Interviewer: The target is EKC/KEOPS complex subunit PCC1 from Debaryomyces hansenii: MTTQTITDEKLSHQVSINIPFESEKQASIACNSLSPDLILRSTELSVSCRSSDRNLICEFSGSSDRVIRVAISSVIDNLKTIIECMDEFDAKEDVIFTEA

The starting antibody Fv, numbered sequentially along each chain, is: VH: EVQLVQSGAEVKKPGSSVKVSCKASGGTLNEDIFSWVRQAPGQGLEWMGGIVDLLDTINYAQKFQGRVTITADESTSTAYMELSSLRSEDTAVYYCARGDIFAPLIEIWGQGTLVTVSS VL: NFMLTQPHSVSESPGKTVTISCTRSSGSIHILFIYWYQQRPGSAPTTVIYRGQSRMSGVPDRFSGSIDSSSNSASLTISGLKTEDEADYYCQSVDSELTIGVFGGGTKLTVL

Designer: All structures and binding effects here are inferred by computation rather than observed.

Interviewer: The first mutant is VH T57K + VL F33G. VH T57 rests against target L40, while VL F33 has no steady contact. Is this predicted to bind more strongly than the start?

Designer: No, more weakly. The lysine keeps target L40 and hydrogen-bonds to the R41 backbone, but the pose shifts and VH E31 loses its packing against target R66 and V70. Removing the aromatic ring may loosen the loop, though this pair cannot isolate that.

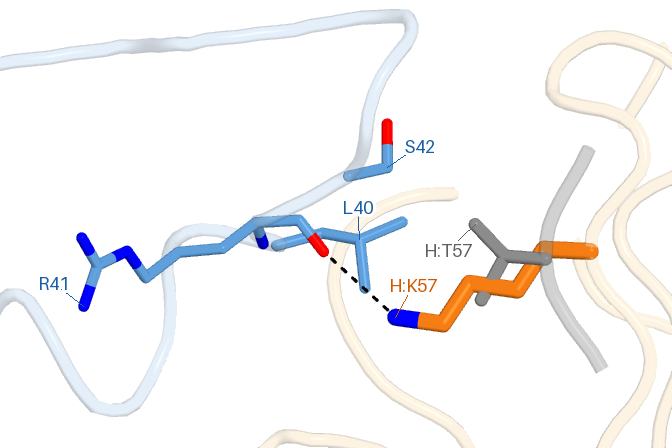
VH T57K near target L40, R41 and S42, with the old side chain gray, the new one orange and target residues blue. Throughout, dashed lines are the polar contacts of just the one model drawn; a bond that most other predictions lack is treated as absent in the text.

Interviewer: VL T99 only grazes target L40, which VH T57 lies against. What does VH T57K + VL T99E do to the strength of the complex?

Designer: Nothing notable is predicted, so the start remains the working design. The lysine again bonds to the target R41 backbone, and the glutamate finds no steady partner. That bond may merely replace one to water.

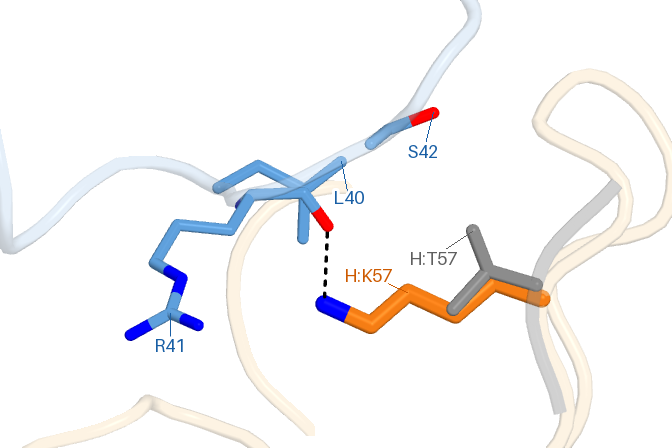
VH T57K beside target L40, R41 and S42.

Interviewer: Take VH T57L + VL I31Y + VL L98V. The old residues respectively meet target L40, brush T81 and C85, and pack against L38. Tell me plainly whether this helps or harms binding.

Designer: It harms predicted binding. The leucine keeps target L40 and the tyrosine settles against T81 and C85, but the shorter valine loses L38. VL H30 and VL L32 also lose contacts, and together these losses may outweigh the gains.

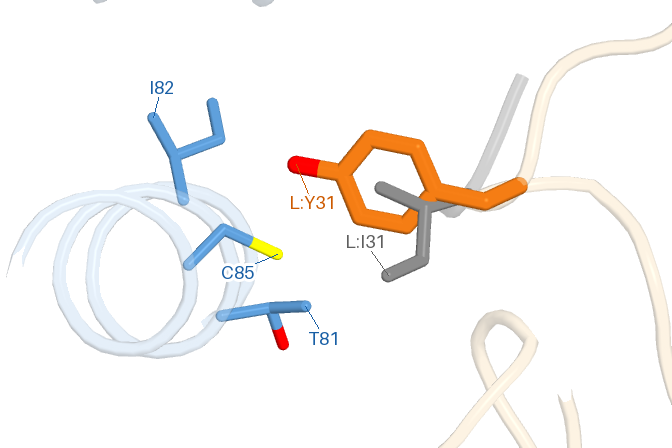
VL I31Y with target T81, I82 and C85.

Interviewer: Is VH T57K alone, replacing the threonine against target L40, a stronger binder than the working design?

Designer: No, it is predicted to be far weaker. No reliable pose emerges, so contacts cannot explain the drop. Lysine's effect here seems to depend on the accompanying edits.

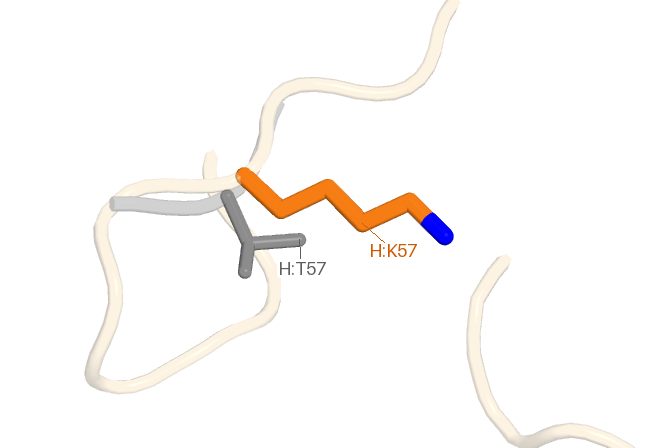
VH T57K, with the previous binder overlaid on the new pose.

Interviewer: VL Q53 skims target T81, E84, C85 and E88. Combined with the two edits beside target L40, what does VH T57K + VL Q53I + VL T99E do to the complex?

Designer: It strengthens the modelled complex, and all three edits enter the working design. The isoleucine packs against target T81 and E84. Since the other two edits were neutral as a pair, VL Q53I appears decisive in this setting, probably by fitting a nonpolar side chain against the helix.

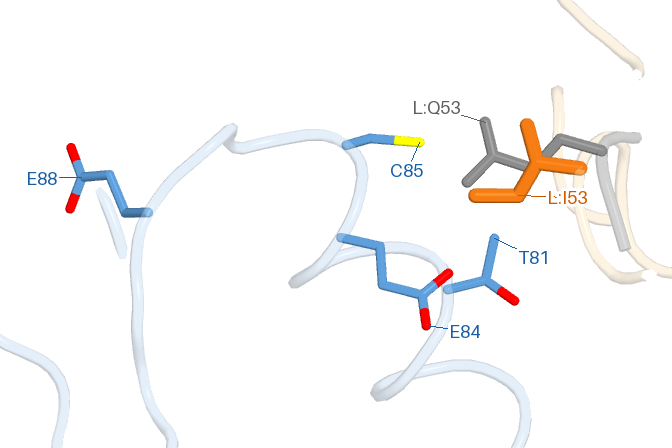
VL Q53I with target T81, E84, C85 and E88.

Interviewer: VH I33 makes no consistent target contact. Does VH I33Y help or harm?

Designer: It helps predicted binding and is carried forward. The tyrosine reaches target L40, while VL H30 and VL F33 gain packing against target L38. The larger ring probably covers a hydrophobic loop residue that isoleucine could not reach.

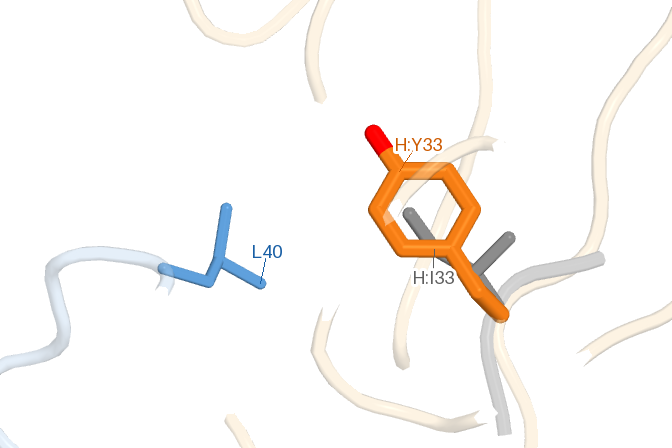
VH I33Y with target L40.

Interviewer: VH N30 hydrogen-bonds to target R66, and VL S54 just reaches target T81. Is VH N30S + VL S54E a stronger binder?

Designer: Yes, stronger in the prediction, and both edits join the working design. The serine keeps the bond to target R66. The glutamate packs against and hydrogen-bonds to target T81, which may outweigh its closeness to the negative E84. Neither edit can take sole credit.

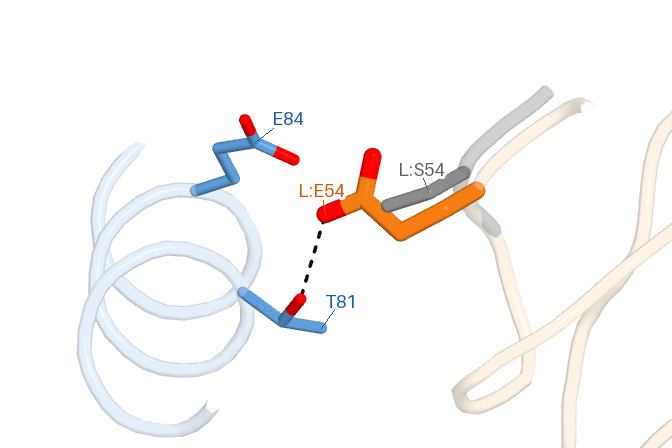
VL S54E with target T81 and E84.

Interviewer: VL H30 bonds to the target S33 backbone and touches S33 and L38. VL F33 also meets target L38. What does VL H30N + VL F33Y do to binding strength?

Designer: The computed strength hardly changes, so neither is kept. Asparagine preserves the backbone bond, and tyrosine adds one to the target L38 backbone. Bonds from VL R51 to target D77 and VL S96 to target R41 disappear, perhaps cancelling that gain.

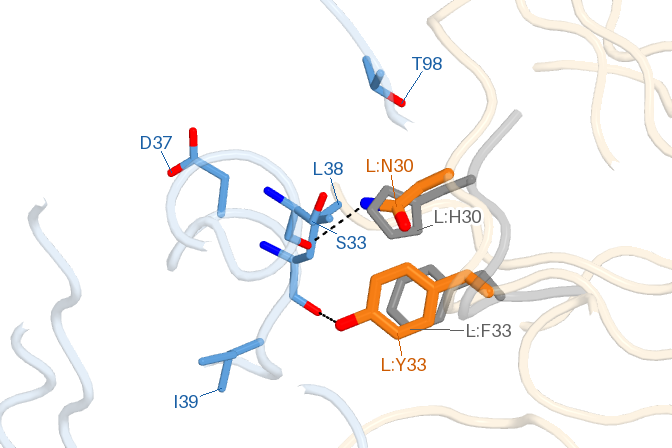
VL H30N + VL F33Y with target S33, D37, L38 and I39.

Interviewer: VH L54 lies against target R66, V67 and V70, and VL I53 against target T81 and C85. Plainly, does VH L54Q + VL I53Y help or harm?

Designer: It harms expected binding. The glutamine loses target V70, while the tyrosine trades T81 for E88 and F89. A polar group on a hydrophobic patch could be responsible, as could an oversized ring on the helix.

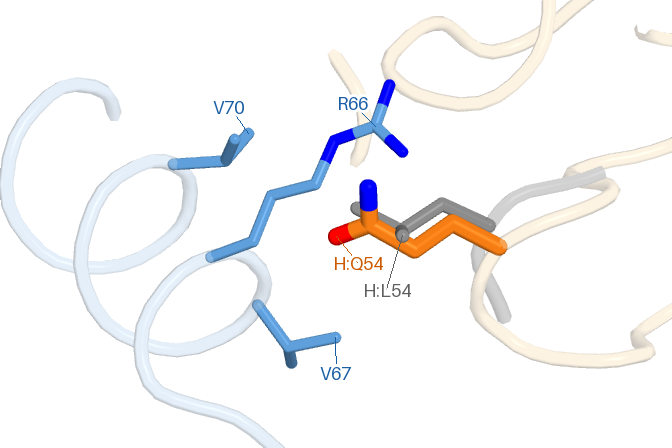
VH L54Q with target R66, V67 and V70.

Interviewer: VH T28 grazes target R66, VH L54 covers the patch around target V67, and VH F102 nestles among target I39, L45, A71 and S74. Is VH T28Q + VH L54Q + VH F102V a stronger binder?

Designer: No, it is predicted to be far weaker. VH Q28 gains a hydrogen bond to target R66, but VH Q54 again misses target V70, and the valine packs only against target L38. Giving up two hydrophobic patches probably costs much more than the bond returns.

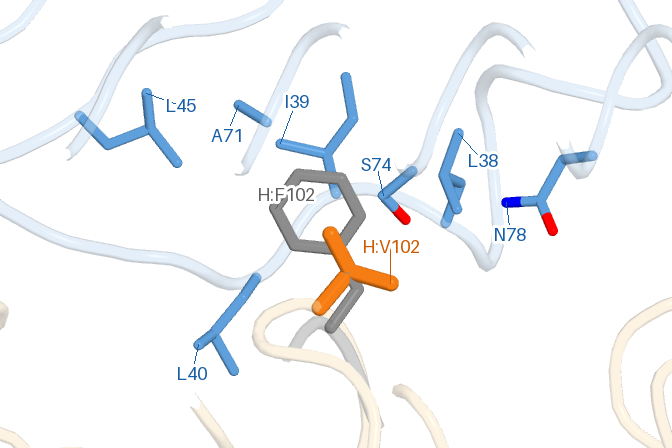
VH F102V with target L38, I39, L45, A71 and S74.

Interviewer: VL H30 and VL F33 share target L38, with the histidine also bonding to S33. VL E54 bonds to target T81 near E84. What does VL H30N + VL F33G + VL E54R do to the complex?

Designer: It weakens it in the model. The arginine keeps target T81 and forms a salt bridge with E84, and the asparagine bonds to S33 and S35. However, both positions lose their packing against target L38. That loss, or glycine's flexibility, may outweigh the better charge pairing.

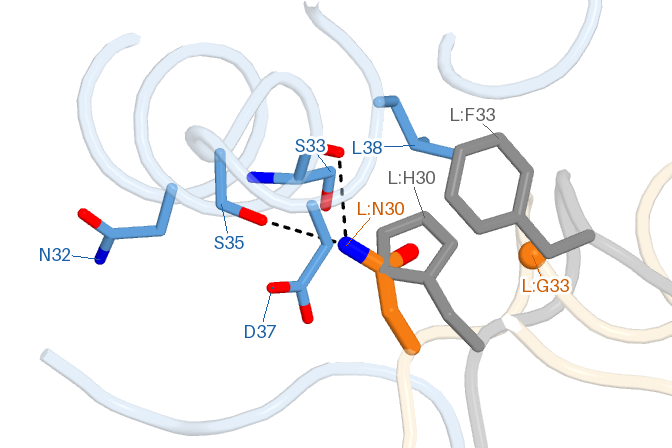
VL H30N + VL F33G with target S33, S35 and L38.

Interviewer: VH S30 hydrogen-bonds to target R66, and VL I53 sits on target T81 and C85. Does VH S30D + VL I53H help or harm?

Designer: It slightly harms predicted binding. The aspartate makes a salt bridge with target R66, while the histidine keeps C85 and bonds to E88 but leaves T81. The tyrosine at VL 53 also left target T81, suggesting that isoleucine's packing there is worth keeping.

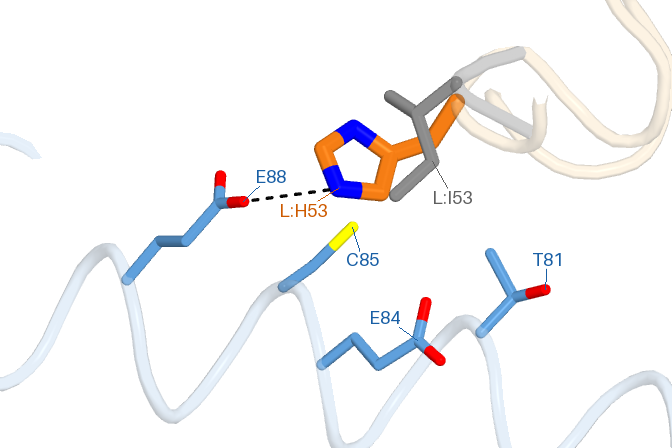
VL I53H with target T81, E84, C85 and E88.

Interviewer: VH I101 leans on target V70. Is VH I101L a stronger binder than the working design?

Designer: No, it is computed as equivalent, and isoleucine stays. Leucine touches the same valine, so this contact seems to accept either shape of a similarly sized hydrophobic side chain.

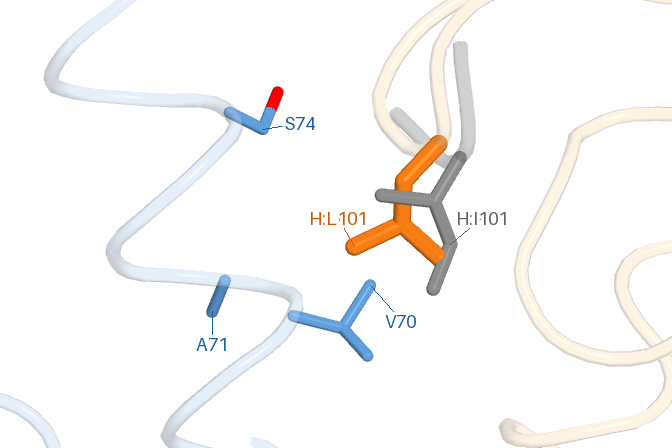
VH I101L with target V70, A71 and S74.

Interviewer: VH E31 forms salt bridges with target R66 and R69, VH L54 covers target R66, V67 and V70, and VL H30 meets target S33 and L38. What does VH E31D + VH L54I + VL H30N do to binding strength?

Designer: Nothing notable in the prediction. The aspartate keeps target R66 but loses R69, the isoleucine loses V70, and the asparagine retains only the S33 backbone bond. These conservative swaps seem to preserve enough, perhaps aided by new VL I31 packing against target C85 and F97.

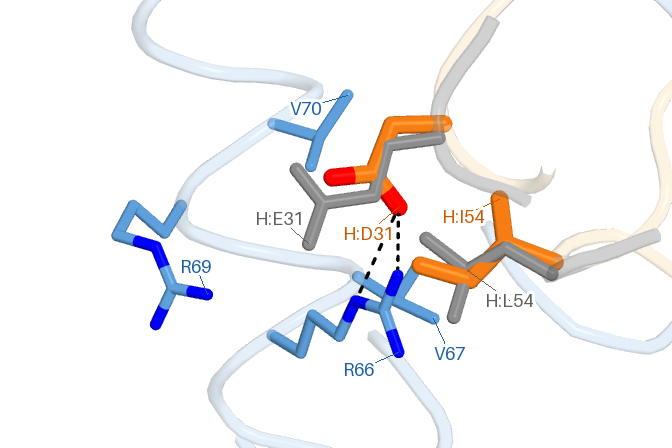
VH L54I + VH E31D with target R66, V67, R69 and V70.

Interviewer: VL R51 bonds to target D77 and T81, VL S96 to target D37 and R41, and VL E99 now has a salt bridge with target R41. Tell me plainly whether VL R51I + VL S96N + VL E99L helps or harms.

Designer: It greatly harms predicted binding. The model cannot place this mutant with confidence, so its contacts are unknown. Disrupting polar links to both helix and loop is a plausible cause, but no single edit can be blamed.

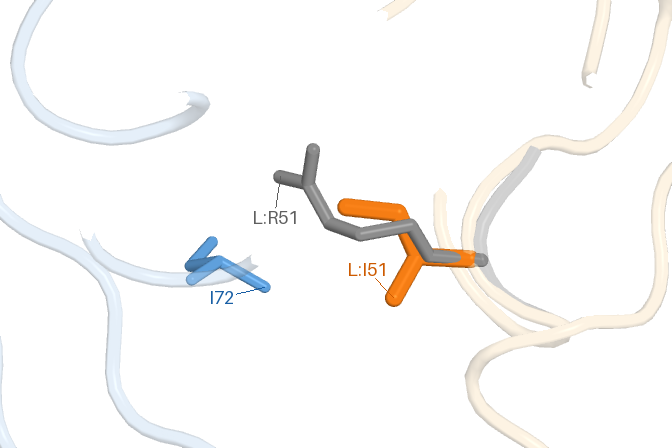
VL R51I near target I72, with the previous binder overlaid on the new pose.

Interviewer: VH F102 contacts target I39, L45, A71 and S74, and VL F33 contacts target L38. Is VH F102L + VL F33Q a stronger binder?

Designer: No, the two are modelled as about equal. The leucine keeps only target S74, and the glutamine hydrogen-bonds to D37. New VH L55 packing against target E44 and L45 may compensate, though the contacts do not fully explain the tolerance.

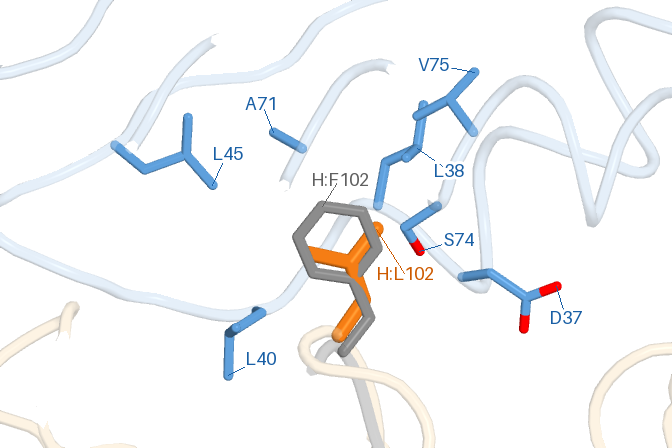
VH F102L with target L38, L45, A71 and S74.

Interviewer: What does VH E31D + VH F102L do to the complex, changing that same phenylalanine and the glutamate paired with target R66 and R69?

Designer: Its expected strength is about the same. The aspartate holds target R66 and V70, and the leucine touches I39 and S74. Leucine apparently reaches enough of this site to substitute for the ring, without improving on it.

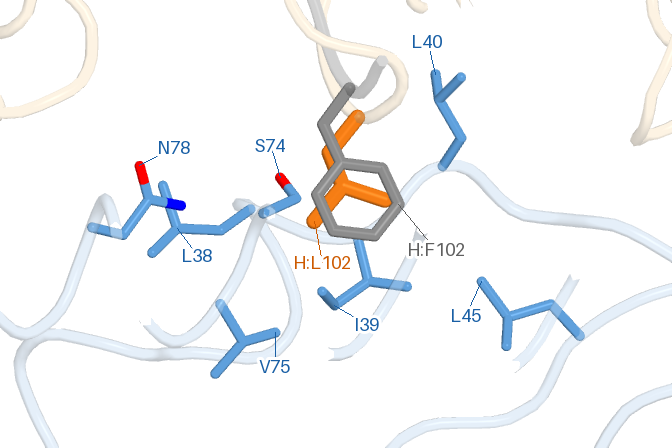
VH F102L with target I39, L45, S74 and V75.

Interviewer: VL H30 bonds to the target S33 backbone and rests against S33 and L38. Does VL H30Q help or harm?

Designer: Neither, really, as predicted. The glutamine only brushes target N32, S33 and T98. Losing the backbone bond at so little cost suggests that it contributes little.

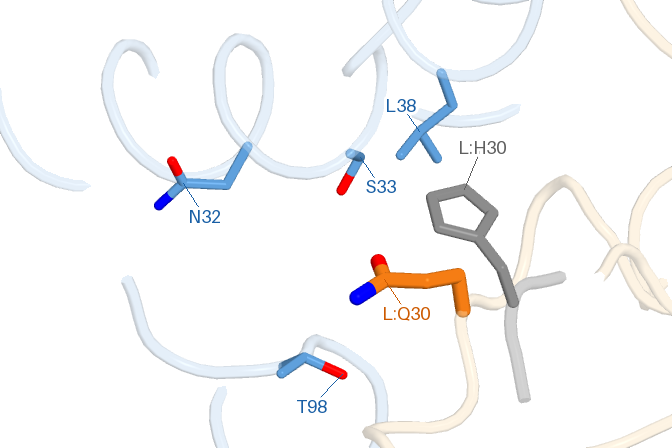
VL H30Q with target N32, S33, L38 and T98.

Interviewer: VH T28 scarcely reaches target R66, while VL S96 hydrogen-bonds to target D37 and R41. Is VH T28Y + VL S96K a stronger binder?

Designer: No, it is predicted to be equivalent. The tyrosine still only skims target R66. The lysine forms a salt bridge with target D37 and packs against target I39 and E99, but gives up the serine's hydrogen bonds, possibly an even trade.

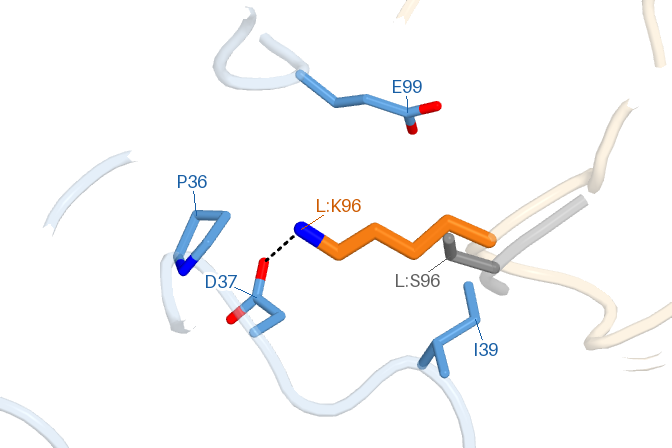
VL S96K with target P36, D37, I39 and E99.

Interviewer: Which design comes out best overall?

Designer: The one carrying VH N30S + VH I33Y + VH T57K + VL Q53I + VL S54E + VL T99E. It is predicted to bind far better than the start, with a confidently modelled interface.

Its sequence is: VH: EVQLVQSGAEVKKPGSSVKVSCKASGGTLSEDYFSWVRQAPGQGLEWMGGIVDLLDKINYAQKFQGRVTITADESTSTAYMELSSLRSEDTAVYYCARGDIFAPLIEIWGQGTLVTVSS VL: NFMLTQPHSVSESPGKTVTISCTRSSGSIHILFIYWYQQRPGSAPTTVIYRGIERMSGVPDRFSGSIDSSSNSASLTISGLKTEDEADYYCQSVDSELEIGVFGGGTKLTVL

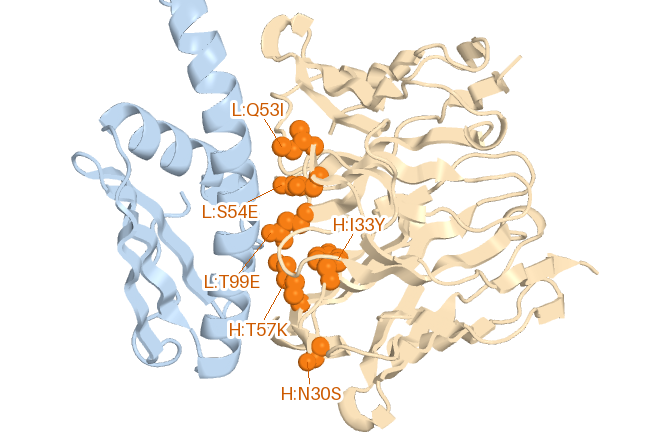
The whole final complex, with the target pale blue, the binder pale orange and side chains that differ from the start as orange spheres.

Interviewer: What does this target want from a binder?

Designer: The predictions most clearly favor tyrosine at VH 33 over target L40, and isoleucine at VL 53 against the helix at target T81 and C85. With less certainty, because the edits come in groups, they favor leucine or isoleucine at VH 54 beside target V67, and phenylalanine or leucine at VH 102 near target S74. Either isoleucine or leucine serves at VH 101.

Around that packing, they favor polar partners: serine at VH 30 and an acid at VH 31 for target R66, VL R51 and VL E54 for target T81, and VL E99 for target R41. VL 30 is comparatively permissive.

They disfavor VH T57K alone in the starting design, and combinations that put glycine at VL 33, glutamine at VH 54, valine at VH 102 or a ring at VL 53, or that make VL 51 and VL 99 hydrophobic. An added salt bridge brings no predicted gain in these mutants when existing packing or hydrogen bonds are lost alongside it.